User: The target is a GSKIP domain-containing protein from Pichia, possibly just one domain of it: MSEVFCLKEYQFIVDNYTKLKYLEPLITKIELVKSDHSSSHLKVTWIEQVSERVFVDHEGWYVNPSEKYPTFEALAMKRSGGYHVKWGEALTERLNELDQLESD

The starting nanobody, numbered sequentially along its chain, is: QVQLQESGGGLVQAGGSLRLSCAASEHTSGVGYTGWFRQAPGKEREFVAAIYLSSGSPYYADSVKGRFTISRDNAKRTQYLQMSSLKPEDTAVYYCAAISGYRGSLFNIKGVYWGQGTQVTVSS

Modelled complex:
């Protein structure tokens, strides 16, 4: 998987978790750490105030390369109990947004 | 057009169990999650449980975790909510939902289909 493709996947995740209000409570902080042609990654600070380096490749998202997940959401559910707990609230808020748009 | 039909609601004693079912009228491309929500009189609709269809991963509200189990039979296009150790606080109209979206992500959710609702009443 090319470095350019990985950087696009990383930036997409950063953009959503920093720009979408209903996702804001799920993660304390998220940053793209770009490299000088080696390996870029996400630095993710979970609600638990623990920071981890998160990677993506053709097999998925991971902190530990022996345990990869098909989506960033699936990884986050595994790595952060707080993410898991708040996920339903985030879903509810998103659905409430969609209901308001429909009523217009 | 997807239509959802809930069944299995009713009156049950505290500590009892119920199994809710939700059948979809047809297959829908683009549905990423199915789930259950509930609304008690005078309260906002609240999340109960959901399942991500691609992986089968379940999600639960804290208030029901350990007591409720969501599952799905894809061949029947039917999802289930097994409710155990029921409390009076669980009294509500329960709605199933089919949630359109892709890639298992909340920011890709585009819409929702709601069922008609089924009443669950838990007496003390």
């Amino acid at each position: 998987m090319s470095e350019v493709f990985c950087l696009k996947e990383y930036q997409f995740i950063v953009d959503n978790y920093t720009k979408l209000k209903y996702l804001e409570p799920l993660i304390t902080k998220i940053e793209l750490v770009k490299s000088d042609h080696s390996s870029s990654h996400l630095k993710v600070t979970w609600i638990e105030q623990v920071s981890e380096r998160v990677f993506v490749d053709h097999e998925g998202w991971y902190v530990n390369p022996s345990e990869k997940y098909p989506t960033f959401e699936a990884l986050a559910m595994k790595r952060s109990g707080g993410y898991h707990v708040k996920w339903g609230e985030a879903l509810t808020e998103r659905l409430n947004e969609l209901d308001q748009l429909e009523s217009d | 057009q997807v239509q959802l039909q809930e069944s299995g609601g009713g009156l049950v004693q505290a500590g009892g169990s119920l199994r809710l079912s939700c059948a979809a009228s047809e297959h829908t491309s683009g549905v990423g999650y199915t789930g259950w929500f509930r609304q008690a009189p005078g309260k906002e609709r609240e999340f109960v449980a959901a399942i991500y269809l691609s992986s089968g991963s379940p999600y639960y509200a804290d208030s029901v975790k350990g007591r409720f189990t969501i599952s799905r039979d894809n061949a029947k296009r039917t999802q289930y909510l097994q409710m155990s150790s029921l409390k009076p606080e669980d009294t509500a109209v329960y709605y199933c939902a089919a949630i359109s979206g892709y890639r298992g992500s909340l920011f890709n959710i585009k819409g929702v289909y709601w069922g008609q609702g089924t009443q669950v009443t838990v007496s003390s």

Advisor: All structures and outcomes here come from a structural model, so they are plausible predictions that no experiment has checked.

User: What happens with Leu106→Ile + Ile109→Ala, in the nanobody's CDR3?

Advisor: The pair gives a predicted loss, and the starting design remains the running best. Leu106 sits in a hydrophobic pocket lined by the target's Leu23, Trp87, Ala90 and Leu91, while Ile109 lies against target Arg94. The mutant cannot be placed reliably, and the two mutations' effects cannot be separated.

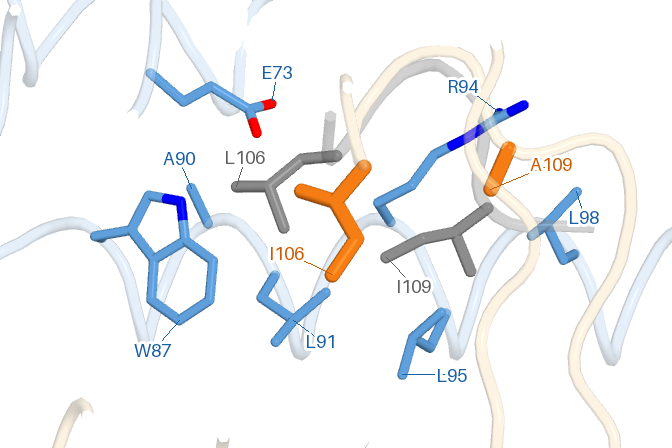
Leu106→Ile + Ile109→Ala near target Trp87, Leu91 and Arg94, with old side chains gray, new ones orange and target residues blue. The close-ups each come from a single predicted structure, whose polar contacts are dashed; a bond that most other predictions lack is treated as absent in the text.

User: What about Tyr33→Asn, in CDR1?

Advisor: This is a predicted gain, and Asn33 enters the running best. Tyr33 hydrogen-bonds to the target's Glu73 and touches Trp87, whereas Asn33 makes no lasting contact. The nanobody's Tyr102 now bonds to Glu73, and Leu106 trades a backbone hydrogen bond to target Tyr22 for one to Arg94. Removing the ring may let CDR3 settle more favorably.

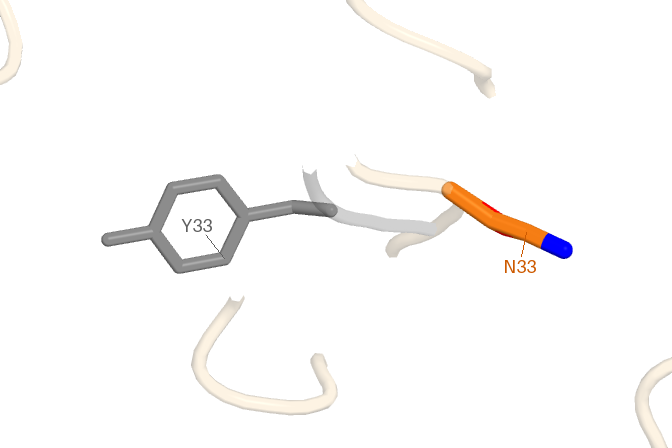
Tyr33→Asn, with the old binder laid onto the new pose and no target residue close enough to draw.

User: And Tyr102→Phe + Arg103→Lys, in CDR3?

Advisor: A predicted loss follows, so neither is kept. Lacking a hydroxyl, Phe102 cannot hydrogen-bond to the target's Glu73 and rests against Trp87 instead, although the nanobody's Ser105 picks up a bond to Glu73. Arg103 only grazes target Thr71, and Lys103 finds no regular partner. The missing hydroxyl is a plausible cause, but it is not tested alone.

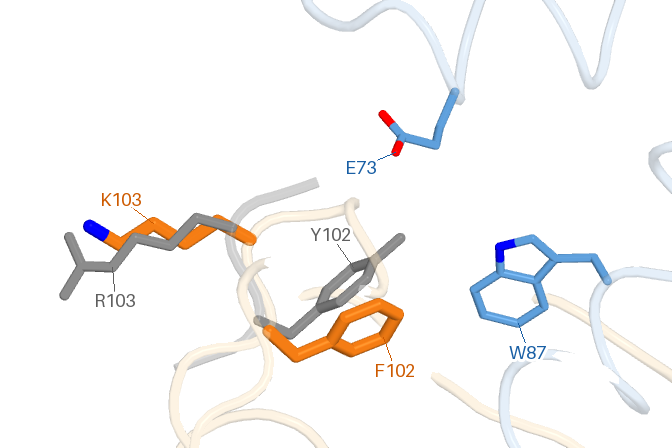
Tyr102→Phe + Arg103→Lys, with target Glu73 and Trp87.

User: How does Gly111→Leu fare, further along CDR3?

Advisor: It brings a predicted loss, and glycine stays. Gly111 brushes the target's Leu98 and Glu102. Leucine still only brushes Leu98, and the framework's Asp62 loses contact with target Val85. The added bulk buys no real packing and may nudge the nanobody out of position.

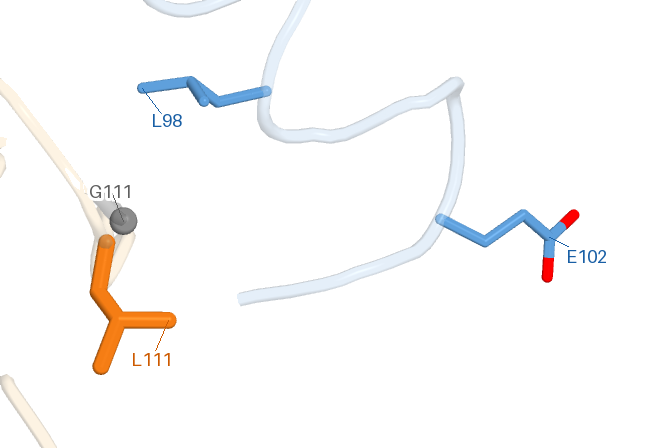
Gly111→Leu beside target Leu98 and Glu102.

User: What does Leu106→Ile + Lys110→Arg do?

Advisor: It causes a large predicted loss, with no dependable binding mode, and is dropped. The nanobody's Lys110 hardly reaches target Leu98, whereas Leu106 fills the pocket between Tyr22, Leu23, Trp87, Ala90 and Leu91. Isoleucine branches closer to the backbone and may fit poorly there, though Arg110 could contribute.

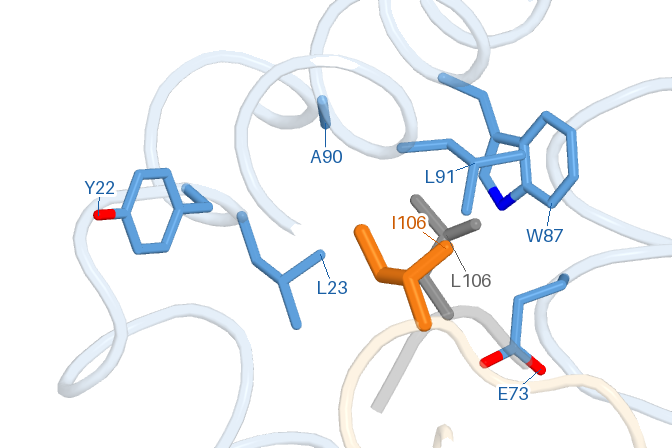
Leu106→Ile among target Tyr22, Leu23, Trp87 and Leu91.

User: Next, Tyr59→Phe + Leu106→Trp?

Advisor: The predicted loss is large, and the running best stands. Tyr59, in CDR2, hydrogen-bonds to the target's helical backbone at His84, Val85 and Gly88, which phenylalanine's side chain cannot do. Tryptophan may also overfill the Leu106 pocket. The mutant's position is too uncertain to tell which matters more.

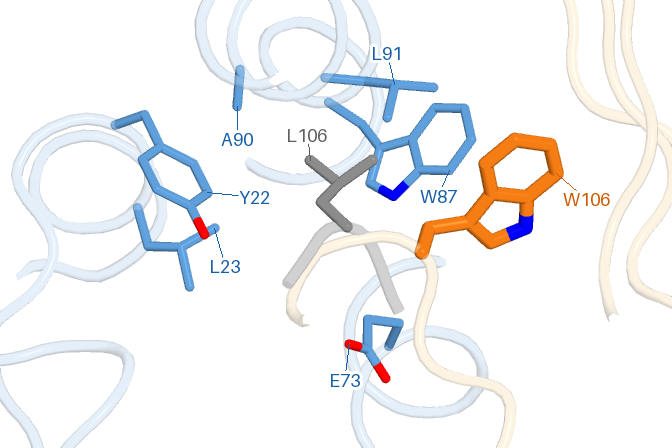
Leu106→Trp, with target Tyr22, Leu23, Trp87 and Leu91.

User: What comes of Leu106→Val + Ile109→Gln?

Advisor: Another large predicted loss, so both are discarded. Valine is shorter than the leucine in the pocket, and glutamine puts a polar amide where Ile109 meets the target's Leu95 and Leu98. Either could weaken hydrophobic packing, but no trustworthy complex emerges to show it.

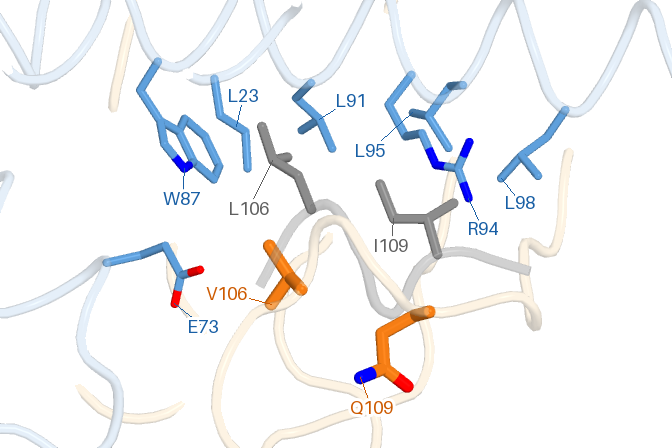
Leu106→Val + Ile109→Gln near target Trp87, Leu91, Leu95 and Leu98.

User: And Leu106→Tyr by itself?

Advisor: This single mutation gives a large predicted loss and is not kept. Leu106's side chain occupies the pocket while its backbone bonds to target Glu73 and Arg94; with tyrosine, the nanobody has no convincing placement. Together with the earlier substitutions, this suggests that the pocket selects for leucine's shape as well as hydrophobicity.

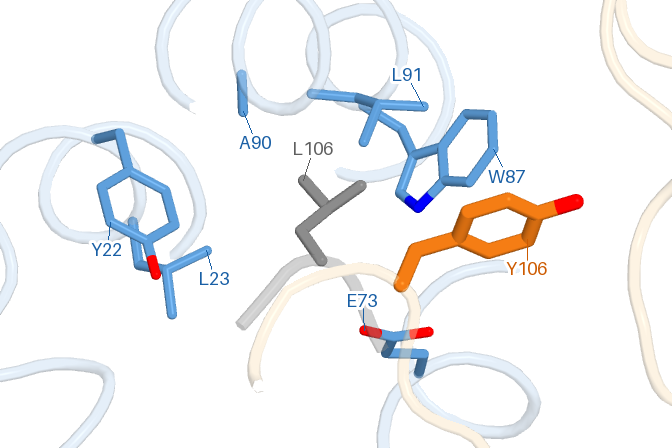
Leu106→Tyr, with target Tyr22, Leu23, Glu73 and Trp87.

User: How about Phe107→Trp + Gly111→Pro?

Advisor: Together they produce a large predicted loss, leaving the running best as it is. Phe107 lies against the target's Phe12 and Asn16, and Gly111 skims Leu98 and Glu102. A bigger ring might crowd the former site, and proline might stiffen CDR3 in an unsuitable shape. Without a reliable complex, both remain guesses.

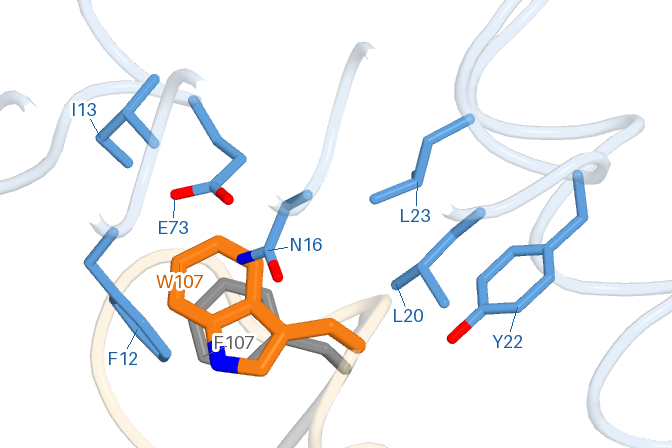
Phe107→Trp near target Phe12, Ile13 and Asn16.

User: What about Ile109→Leu + Val112→Ile?

Advisor: That pair is a large predicted loss and is set aside. Both original CDR3 residues touch the target's Leu95, and Ile109 also reaches Leu98 and bonds through its backbone to Arg94. The replacements stay hydrophobic, yet the model cannot dock the mutant with confidence. The contacts do not explain so strong an effect.

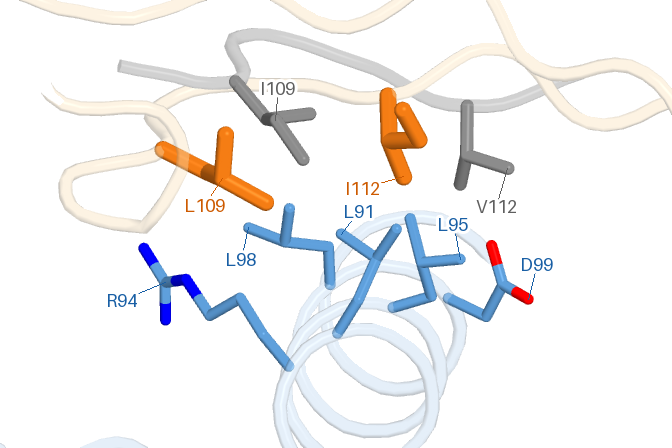
Ile109→Leu + Val112→Ile along target Arg94, Leu95 and Leu98.

User: What does Asn108→Phe do, in CDR3?

Advisor: It yields a predicted gain and joins the running best. Asn108 has no consistent partner, while Phe108 settles against the target's Phe12. An aromatic ring suits that nonpolar helical surface, and burying more of it probably accounts for the improvement.

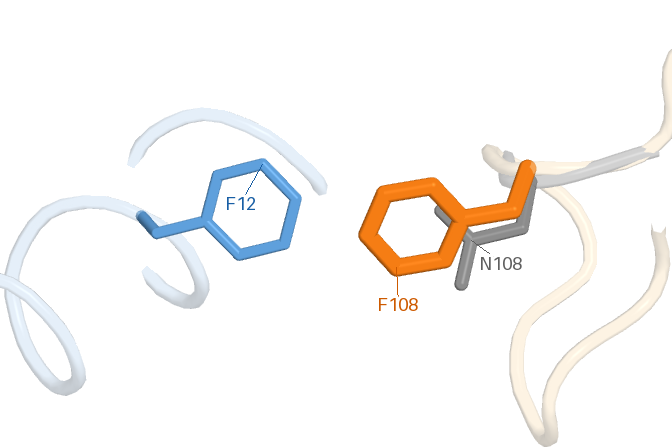
Asn108→Phe beside target Phe12.

User: And Phe107→Leu + Ile109→Ala?

Advisor: The result is a predicted gain, and both mutations are carried forward. The pose shifts. Phe107 lies against target Phe12 and Leu20, but Leu107 takes over the pocket of Leu23, Trp87, Ala90 and Leu91 from Leu106, with backbone hydrogen bonds to Tyr22 and Glu73. Ala109 gives up isoleucine's contacts with Leu95 and Leu98 but keeps the backbone bond to Arg94.

Elsewhere, the nanobody's Tyr102 and Arg103 reach target Phe12, and Arg103 forms a salt bridge with Glu9, while contacts with His84 and Val85 fall away. CDR3 appears to slide by one residue, again presenting leucine to the pocket. Neither mutation can be credited alone.

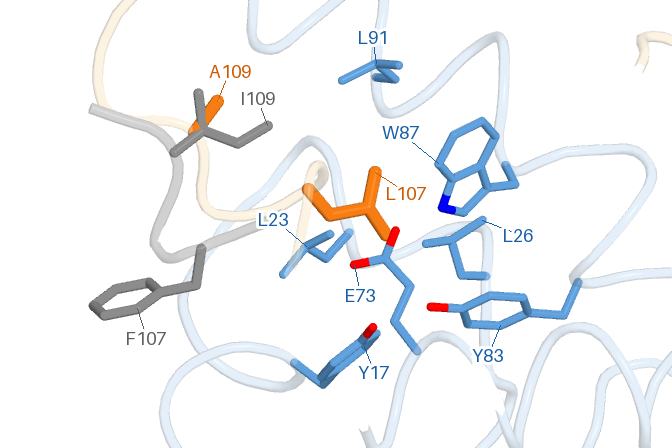
Phe107→Leu + Ile109→Ala near target Leu23, Glu73, Trp87 and Leu91, with the old binder laid onto the new pose.

User: How does Ser55→Asp fare, in CDR2?

Advisor: No appreciable change is predicted, so serine stays. Neither residue holds on to the target, which probably explains why the added charge matters little. The nanobody's Tyr52 gains contact with target Trp87, without evident benefit.

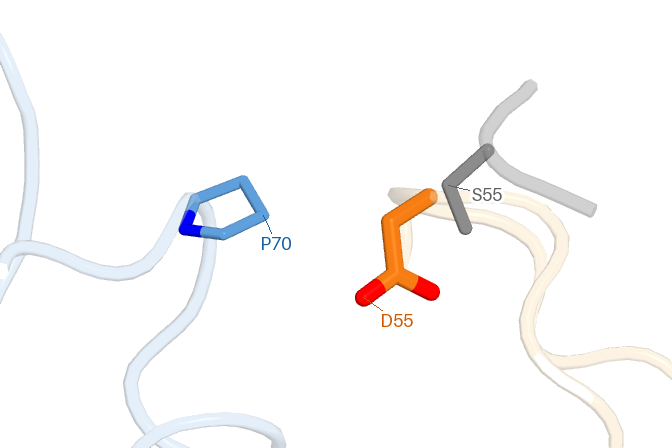
Ser55→Asp, with target Pro70.

User: And Gly111→Ala?

Advisor: The prediction is essentially unchanged, and the running best keeps glycine. Both residues merely graze target Leu98, though the nanobody's Ala50 now touches Trp87. A methyl group seems tolerated here, whereas the larger leucine gives a predicted loss in the earlier pose.

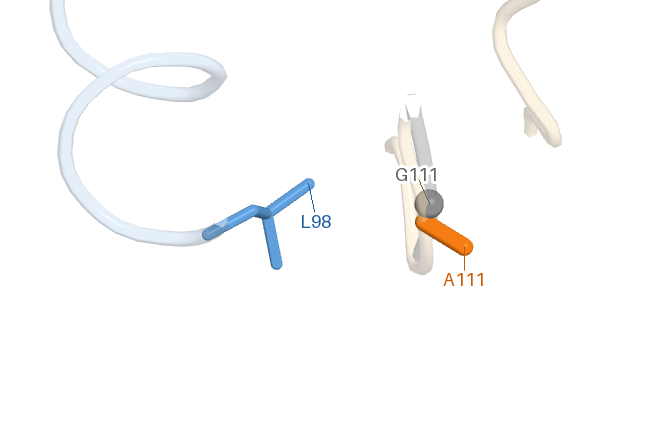
Gly111→Ala beside target Leu98.

User: What happens with Leu107→Phe + Phe108→Asn?

Advisor: Restoring these starting residues gives a large predicted loss, so Leu107 and Phe108 remain. Leu107 fills the pocket, and Phe108 covers the target's Phe12, Ile13 and Asn16. The mutant has no credible docked position. Plausibly, the shifted loop needs leucine followed by a ring, and Ala109 does not support a return to the earlier arrangement.

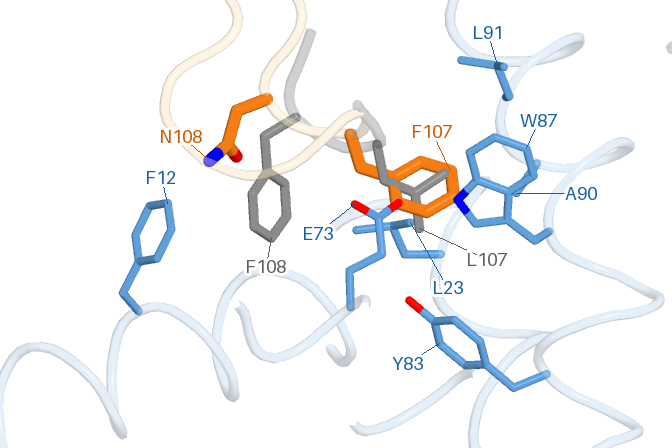
Leu107→Phe + Phe108→Asn, with target Phe12, Leu23, Trp87 and Leu91.

User: What about Ser105→Leu + Leu106→Ile?

Advisor: This step is a large predicted loss, and neither mutation is kept. Ser105 hydrogen-bonds to the target's Glu73, while Leu105 can only lean against that carboxylate and Thr71. Ile106 preserves the backbone bond to Glu73 and the Trp87 contact, and adds Leu91. Covering a charge with a nonpolar group is a likely cost, although isoleucine may share the blame.

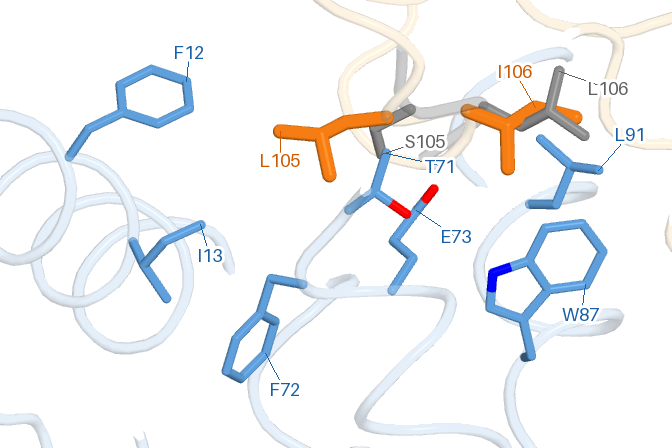
Ser105→Leu + Leu106→Ile near target Thr71, Glu73, Trp87 and Leu91.

User: Which design is best overall?

Advisor: It is the one carrying Tyr33→Asn + Phe107→Leu + Asn108→Phe + Ile109→Ala, a large predicted gain over the start with a confidently modelled interface: QVQLQESGGGLVQAGGSLRLSCAASEHTSGVGNTGWFRQAPGKEREFVAAIYLSSGSPYYADSVKGRFTISRDNAKRTQYLQMSSLKPEDTAVYYCAAISGYRGSLLFAKGVYWGQGTQVTVSS

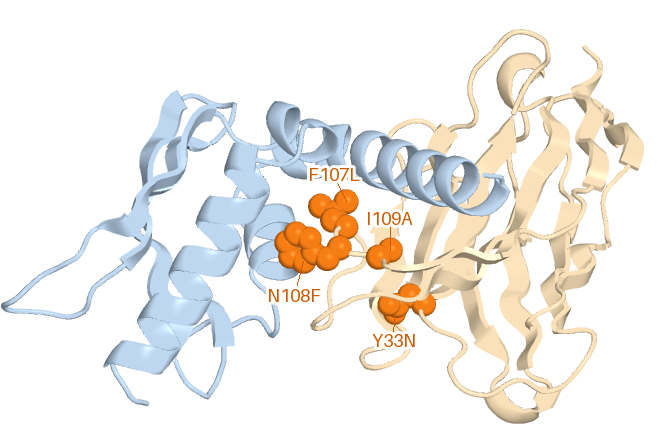
The final complex, with the target pale blue, the binder pale orange and side chains that differ from the start as orange spheres.

User: So what does this target want from a binder?

Advisor: The predictions favor a leucine in the pocket formed by the target's Leu23, Trp87, Ala90 and Leu91, supplied here by Leu107. Next to it they favor an aromatic ring, Phe108, over target Phe12, Ile13 and Asn16. The nanobody's Tyr102 and Arg103 also cover Phe12, with the arginine's positive charge paired to Glu9.

Target Glu73 is best met by hydrogen-bond donors, here Tyr52, Ser105 and the backbone of Leu106 and Leu107. Ala109 reaches target Arg94 through its backbone, so a small side chain suffices in this pose.

The target's helix running through Trp87, Leu91 and Leu95 is matched by a broad hydrophobic face: framework Phe37, Phe47 and Trp114, CDR2's Tyr59, and CDR3's Ile99 and Val112. Most of these are never varied, so their importance is inferred from contacts.

The predictions disfavor aromatic or beta-branched replacements for the pocket leucine, loss of hydroxyls facing Glu73, and bulk at nanobody position 111, although much of that evidence comes from paired mutations.